User: What is the target, and where does the binder sit on it?

The target sequence: MDRRRFLASAAIPVGLTTAGCSLAPGRTVTLQAETERQDEGRQNHAYLVYRHNGEEVRVVGFNQGSFPASLNEEFGLGLFIEYDEATTLESFRFDLRAPPTGEPADIYLATPGGDAWPYLTYGRIGGDGSTRIALADAVDSIDETMFLTTRIDPNSAPAEQIAIDFEMELTARNGPTTYRAATTTTFDVETQEDAQATENTTENSSGELSTLR

The starting design, a 92-residue minibinder: GYKIIMAILMMGGKSIPIPFDKEIIKKEMDEDEAVKFNEEKLKEVLPDYEVKLKGHELDEETNILALLIKLRDKKTGEELPPSNLFVKLKKN

Predicted starting complex, target first:
Amino acid sequence: MDRRRFLASAAIPVGLTTAGCSLAPGRTVTLQAETERQDEGRQNHAYLVYRHNGEEVRVVGFNQGSFPASLNEEFGLGLFIEYDEATTLESFRFDLRAPPTGEPADIYLATPGGDAWPYLTYGRIGGDGSTRIALADAVDSIDETMFLTTRIDPNSAPAEQIAIDFEMELTARNGPTTYRAATTTTFDVETQEDAQATENTTENSSGELSTLR
Amino acid sequence: GYKIIMAILMMGGKSIPIPFDKEIIKKEMDEDEAVKFNEEKLKEVLPDYEVKLKGHELDEETNILALLIKLRDKKTGEELPPSNLFVKLKKN
Repeated sequence: MDRRRFLASAAIPVGLTTAGCSLAPGRTVTLQAETERQDEGRQNHAYLVYRHNGEEVRVVGFNQGSFPASLNEEFGLGLFIEYDEATTLESFRFDLRAPPTGEPADIYLATPGGDAWPYLTYGRIGGDGSTRIALADAVDSIDETMFLTTRIDPNSAPAEQIAIDFEMELTARNGPTTYRAATTTTFDVETQEDAQATENTTENSSGELSTLR
Repeated sequence: GYKIIMAILMMGGKSIPIPFDKEIIKKEMDEDEAVKFNEEKLKEVLPDYEVKLKGHELDEETNILALLIKLRDKKTGEELPPSNLFVKLKKN
């Protein structure tokens, strides 16, 4: 599917979609992510910041939980969807593949997100080697940040990147709006040596332009 | 210590409740004991598989213990995709 067609679909008048087929026309908004990266000291974080009309709607994040000596060794990856009181999180899906091509890593779900854990689905999907962690229907309101952790254990291919295919659906608490987000991105994995080099560069660049803060 | 409340095995894209005897849910265990007990329980409920524990983590905010598991079919030698056992604990 063409990425331009997806963006053009977001421009289609509301009356042409199944979202909002109630007696009062529903409003479906497709959110665009602004990506942010924080690589300061021994941190490796990436954020998807979803905005509508300049206002932040939700932040989704990825943080490396440990730094392996090599990209063939096990490491941790945290996944989170920040709580926001203006919206209800209805569903989400993380598809993870490390590396994006080659023999996929074994990916385990180490913490299953608090009260959501009985309703999550987790497992290897299809023939493409991705691992899916999803919640198809949030039975109760989630009144806190959704936080999941994974352990990623590479096989024969070093896990220099993680391909991430993310989706979520939110509903506004103060109106008839449904927000939908779909983002495909990659997360760059750092070794202990990479984290050390970033720390040294940050320390040496005081008084110079820094990357993320 | 901890007491086991319930457990769910996530295997092959399915969630499988793991039953425990009444005597077991009354027994107090520390984290290491709970890990060892549940590894042995998995071997009992999955007799056709070799159970390999790859790691564990206890989330102290939720008291959910995760066992990270690889399963291998004993007859065919086929290794399944990664599996998890999640064990809900109660802290005393």

Reply: The target is a DUF1102 domain-containing protein from Halobacteria, possibly just one domain of it. The site covers its strand from D106 to T111, the following loop, helical W117 and P118, and strand residues around Y122 and R151. Structures and outcomes here all come from prediction, with no assay behind them.

User: What do A66V and K70M do to the binder?

Reply: Both lie in binder strand 4, where A66 rests on the target's A110, and K70 lies against Y108 and forms a salt bridge with D106. The mutant comes out far behind the start in the prediction, with no reliable placement on the target. Valine may crowd A110, or the lost charge may matter. The start remains the working design.

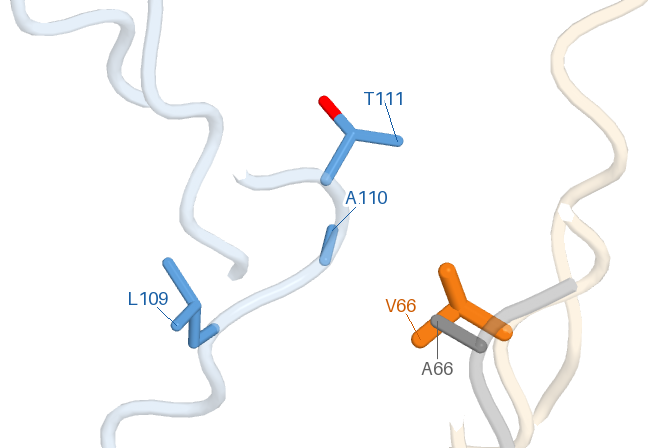
A66V near target L109, A110 and T111, with the old side chain gray, the new one orange and target residues blue. These views use one predicted model apiece and draw its polar contacts as dashes; some don't hold up in repeat predictions, and the text doesn't count them.

User: And K54N with P82K?

Reply: K54, in strand 3, touches the target's Y108 and pairs with D153, while the loop residue P82 sits against D106 and Y108. Computed binding drops sharply, and the pair is discarded. The complex is too uncertain to read contacts from, but shortening the lysine or losing proline's rigidity could each disturb the fit around Y108.

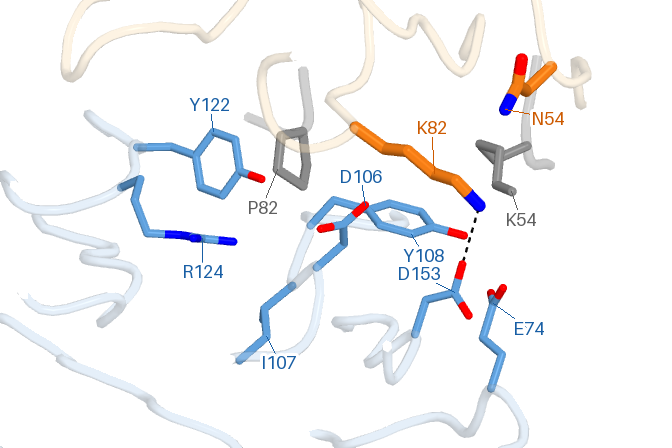
P82K and K54N near target D106, Y108 and D153.

User: What about K70I with P82I?

Reply: Both original residues contact the target's D106 and Y108. This mutant falls far behind the start in the prediction and is dropped, again without a trustworthy binding position. Isoleucine offers neither lysine's charge nor proline's ring, so this patch may need more than hydrophobic bulk.

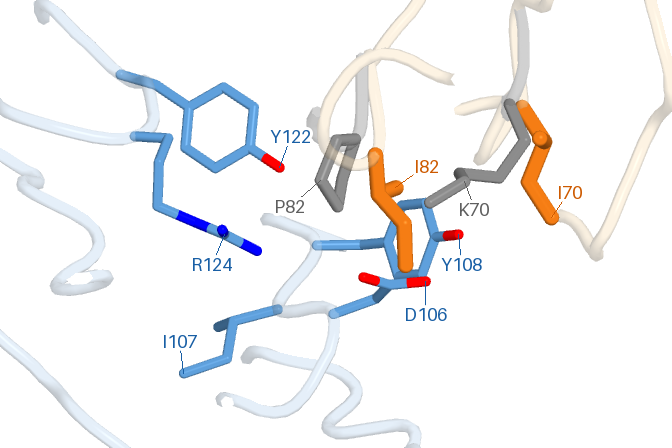
P82I and K70I, laid onto the earlier design's pose, near target D106 and Y108.

User: How do M6E and L68F fare?

Reply: M6, in strand 1, leans on the target's W117, and L68, in strand 4, meets Y108 and R151. Computed binding goes up by a large margin, making this the working design. E6 still touches W117, while F68 keeps leucine's partners and adds A110. A broad aromatic ring plausibly fills the space between tyrosine and arginine better, though neither substitution is tested alone.

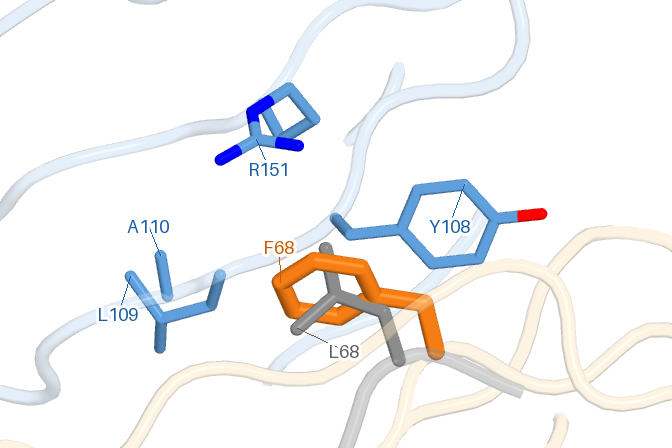
L68F near target Y108, A110 and R151.

User: What does F86I do?

Reply: F86, in strand 5, lies against the target's L109, P112 and W117. The mutant comes out ahead in the prediction, so I86 is kept. Of those partners it retains only W117, and binder K70 packs less against D106, but binder G13 gains a backbone-to-backbone hydrogen bond with target Y122. The smaller side chain may let the binder settle differently.

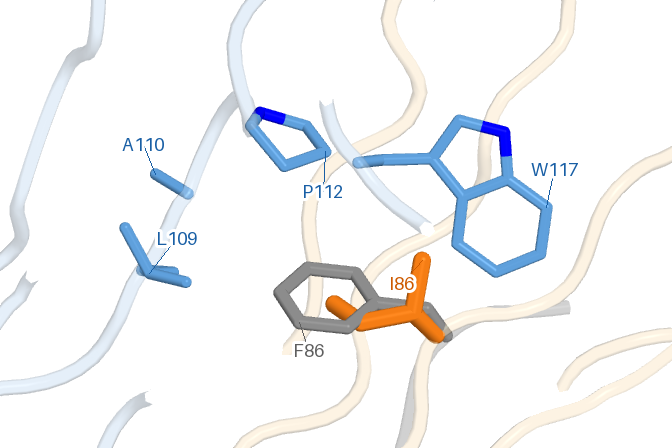
F86I near target L109, P112 and W117.

User: And I64F with N84S?

Reply: I64, in strand 4, touches the target's P112 and W117. N84, in strand 5, contacts Y108, L109 and Y122 and hydrogen-bonds to the L109 backbone. Computed binding goes up, and both substitutions are carried forward.

F64 keeps the same partners, and S84 holds the hydrogen bond while packing only on L109. Elsewhere, binder M10 reaches W117, I86 reaches L109, and D59 trades packing for a hydrogen bond with T111, while E57 loosens from A110. A ring beside proline and tryptophan, or a more compact hydrogen-bonding residue, could improve the seating, but their shares can't be separated.

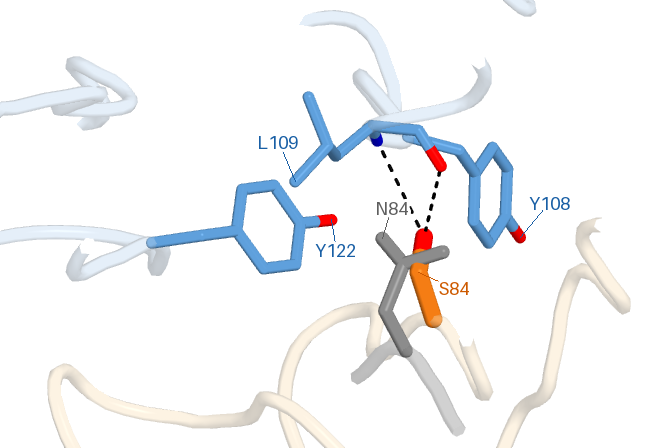
N84S near target Y108, L109 and Y122.

User: What about M11L with E61Q?

Reply: M11, in strand 1, only grazes the target's Y122, and the loop residue E61 has no lasting contact. The prediction is about level, so the working design stays. L11 and Q61 remain just as peripheral, which probably explains it.

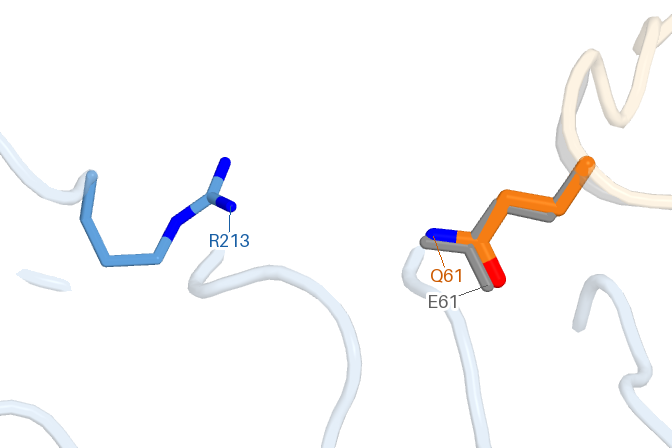
E61Q with target R213.

User: And I5V with E6Q?

Reply: In strand 1, I5 makes no consistent target contact and E6 touches W117. Computed binding hardly moves, and neither is adopted. V5 stays out of the interface and Q6 still meets W117, suggesting that the negative charge is dispensable.

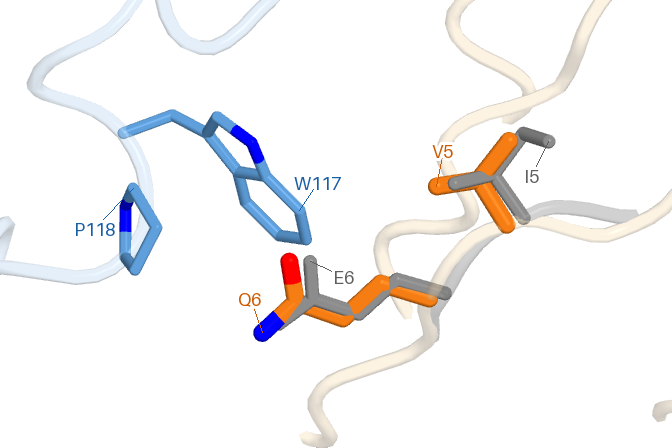
E6Q and I5V with target W117 and P118.

User: What happens with E6A and G13L?

Reply: E6 rests on the target's W117, and G13, in a loop, bonds through its backbone to Y122. The mutant ties with the working design in the prediction and is set aside. A6 still reaches W117, while L13 keeps the bond and adds packing against Y122, G123, I125 and R132. The contacts don't explain why that brings no gain.

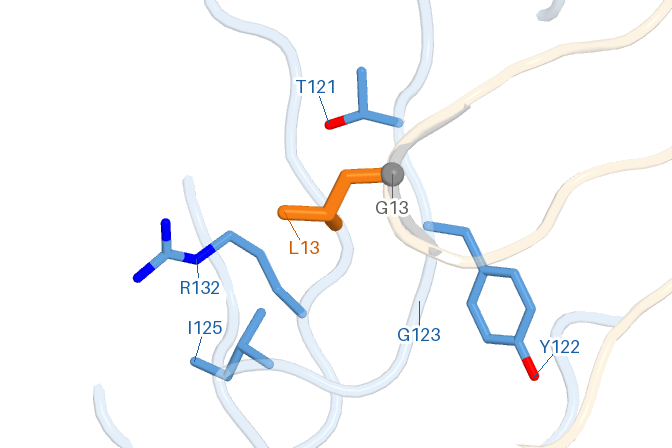
G13L near target Y122, G123, I125 and R132.

User: And E61D?

Reply: E61 has no regular partner on the target. Computed binding is essentially unchanged, so glutamate stays. The shorter aspartate finds no partner either, and presumably has little to influence.

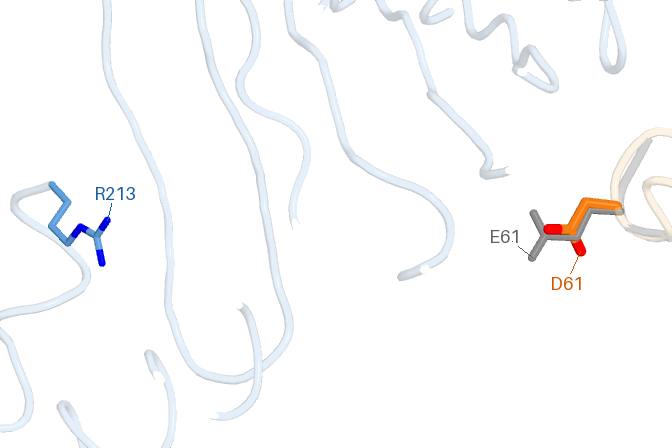
E61D with target R213.

User: How about A66I with F68M?

Reply: A66 sits on the target's A110, and F68 spans Y108, A110 and R151. Computed binding goes down, and the working design keeps alanine and phenylalanine. I66 still touches A110, but M68 does not. Binder M10 also leaves W117, I86 leaves L109, and D59 loses its hydrogen bond to T111. Extra bulk at 66 may push the surfaces apart, or methionine may be a poor stand-in for the ring.

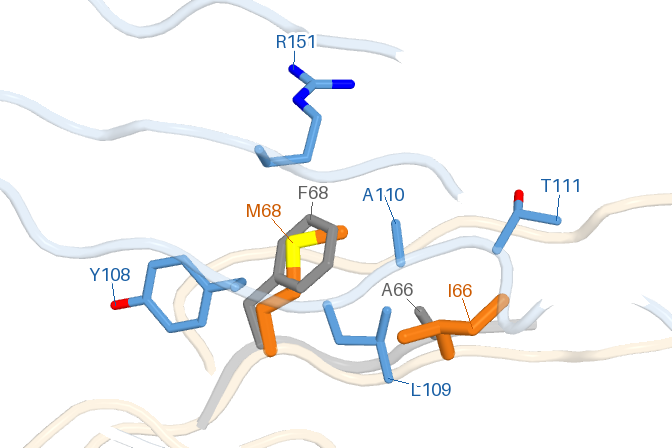
F68M and A66I near target Y108, A110 and R151.

User: What do E6L and H56Q do?

Reply: E6 contacts the target's W117, while H56, in strand 3, has no stable contact. The predicted result is much the same, and neither is retained. L6 touches W117 and Q56 stays uninvolved, so position 6 seems fairly indifferent to polarity.

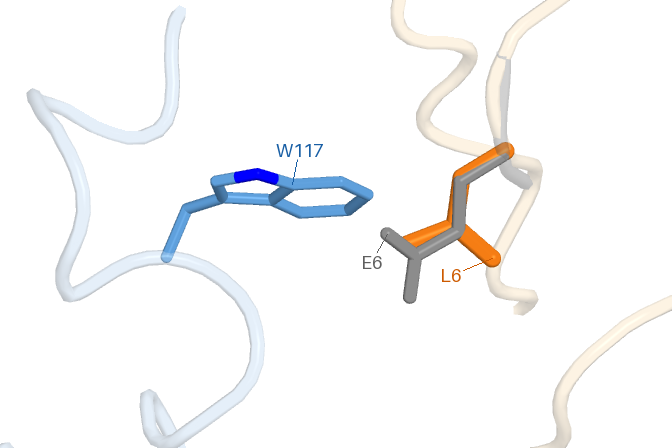
E6L beside target W117.

User: And the charge reversal E57K?

Reply: E57, in strand 3, now only brushes the target's A110 and R151. Computed binding holds steady, and E57 stays. Lysine lightly touches A110 and T149, which suggests that the starting design's salt bridge from E57 to R151 matters little by this stage.

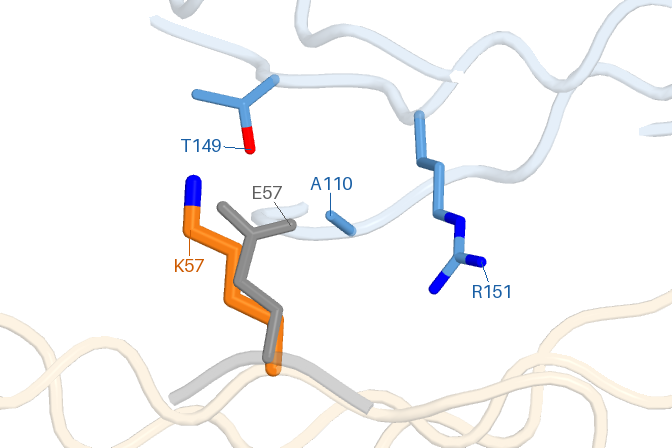
E57K near target A110, T149 and R151.

User: What about S15N with K54R?

Reply: S15, in strand 2, skims the target's P118 and L120, and K54 now contacts just Y108. The mutant is neither ahead nor behind in the prediction, so it is not taken up. N15 hydrogen-bonds to the backbone of P118 and L120, and R54 keeps Y108 while forming a salt bridge with D153. These bonds may merely replace interactions with water.

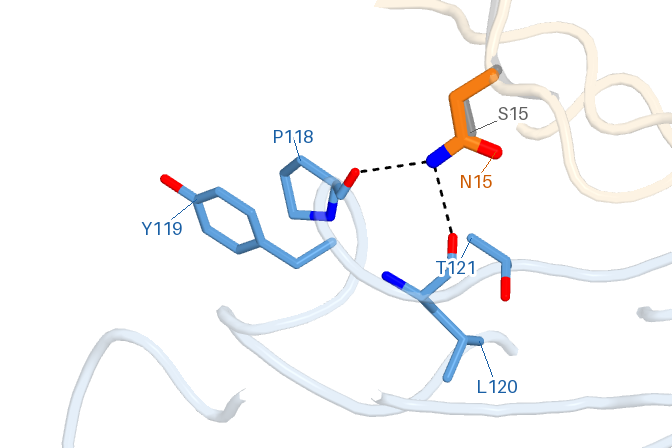
S15N near target P118 and L120.

User: And K54R with E6Q?

Reply: K54 lies on the target's Y108, and E6 on W117. Computed binding shows no real change, leaving the working design in place. Both new residues keep those contacts, and R54 shows no bridge to D153 here, so that pairing looks marginal.

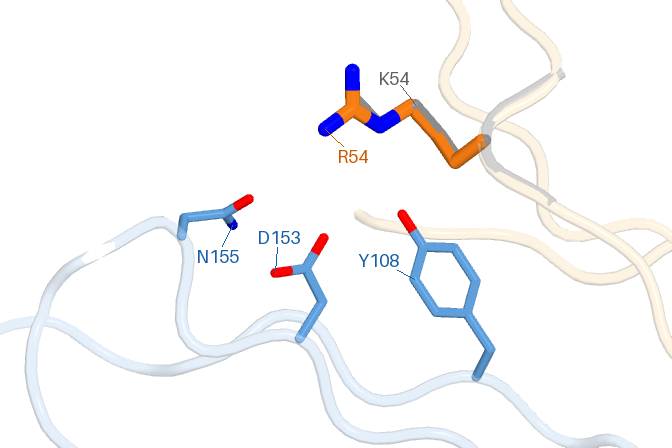
K54R near target Y108, D153 and N155.

User: How do K14P and E61R fare?

Reply: K14, in strand 2, faintly touches the target's Y122, and E61 has no steady partner. The prediction comes out about even, and both are left behind. P14 loses contact, R61 grazes F147, and binder G13 loses its backbone bond to Y122. That bond therefore seems inessential, and may not account for the gain from F86I.

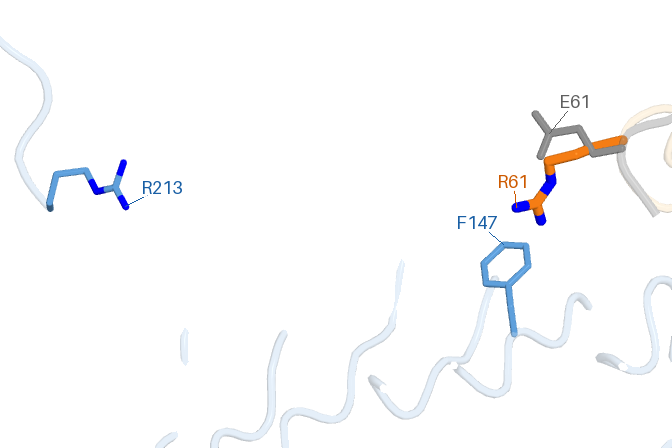
E61R with target F147 and R213.

User: And K14M?

Reply: K14 has only that light touch on the target's Y122. Computed binding stays about where it was, and lysine remains. Methionine makes the same glancing contact, probably too little for its chemistry to count.

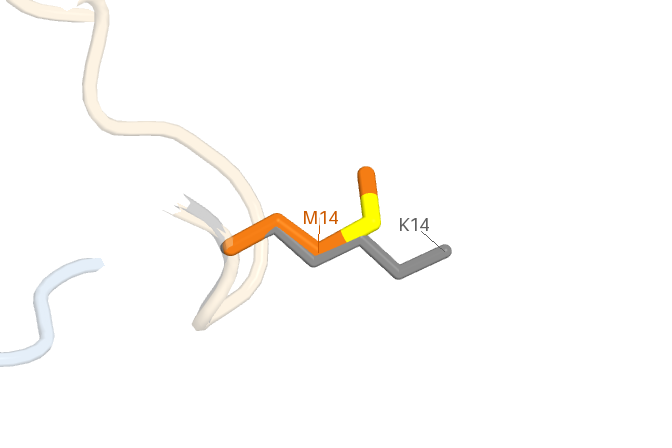
K14M, with no target residue close enough to be drawn.

User: Which design is best overall?

Reply: The one carrying M6E, I64F, L68F, N84S and F86I. It comes out far ahead of the start in the prediction, with a confidently modelled interface.

Its sequence: GYKIIEAILMMGGKSIPIPFDKEIIKKEMDEDEAVKFNEEKLKEVLPDYEVKLKGHELDEETNFLALFIKLRDKKTGEELPPSSLIVKLKKN

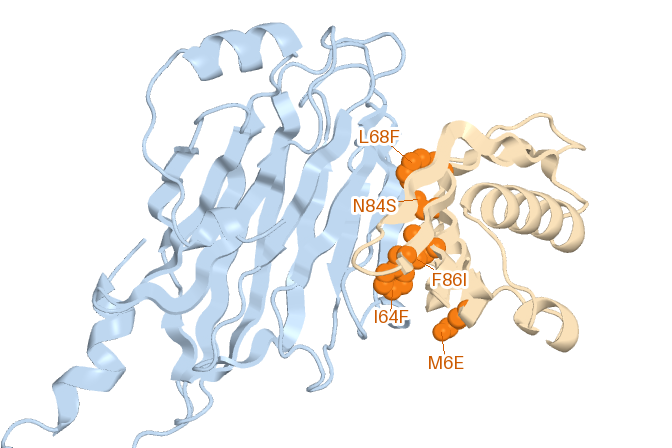
The whole final complex, with the target pale blue, the binder pale orange and side chains that differ from the start as orange spheres.

User: So what does this target want from a binder?

Reply: The predictions favor hydrophobic cover for the target's W117 and the nearby prolines, supplied by binder I8, M10, F64 and I86. At 86, isoleucine is preferred to phenylalanine, the only gain traced to a single substitution.

Along the target's strand from D106 to T111, they favor aromatic F68 against Y108, A110 and R151, small A66 over A110, and small polar S84 bonding to the L109 backbone, with D59 bonding to T111. Around D106 and Y108, they favor keeping positively charged K70, rigid P82 and a long basic side chain at 54. These preferences rest largely on paired substitutions, so individual credit is uncertain.

The changes to avoid are those seen in mutants that fall behind: branched bulk at 66, methionine at 68, hydrophobic replacements for K70, loss of P82 and asparagine at 54. Binder positions 6, 14, 57 and 61 tolerate varied chemistry, and extra contacts from 13 and 15 bring no predicted gain.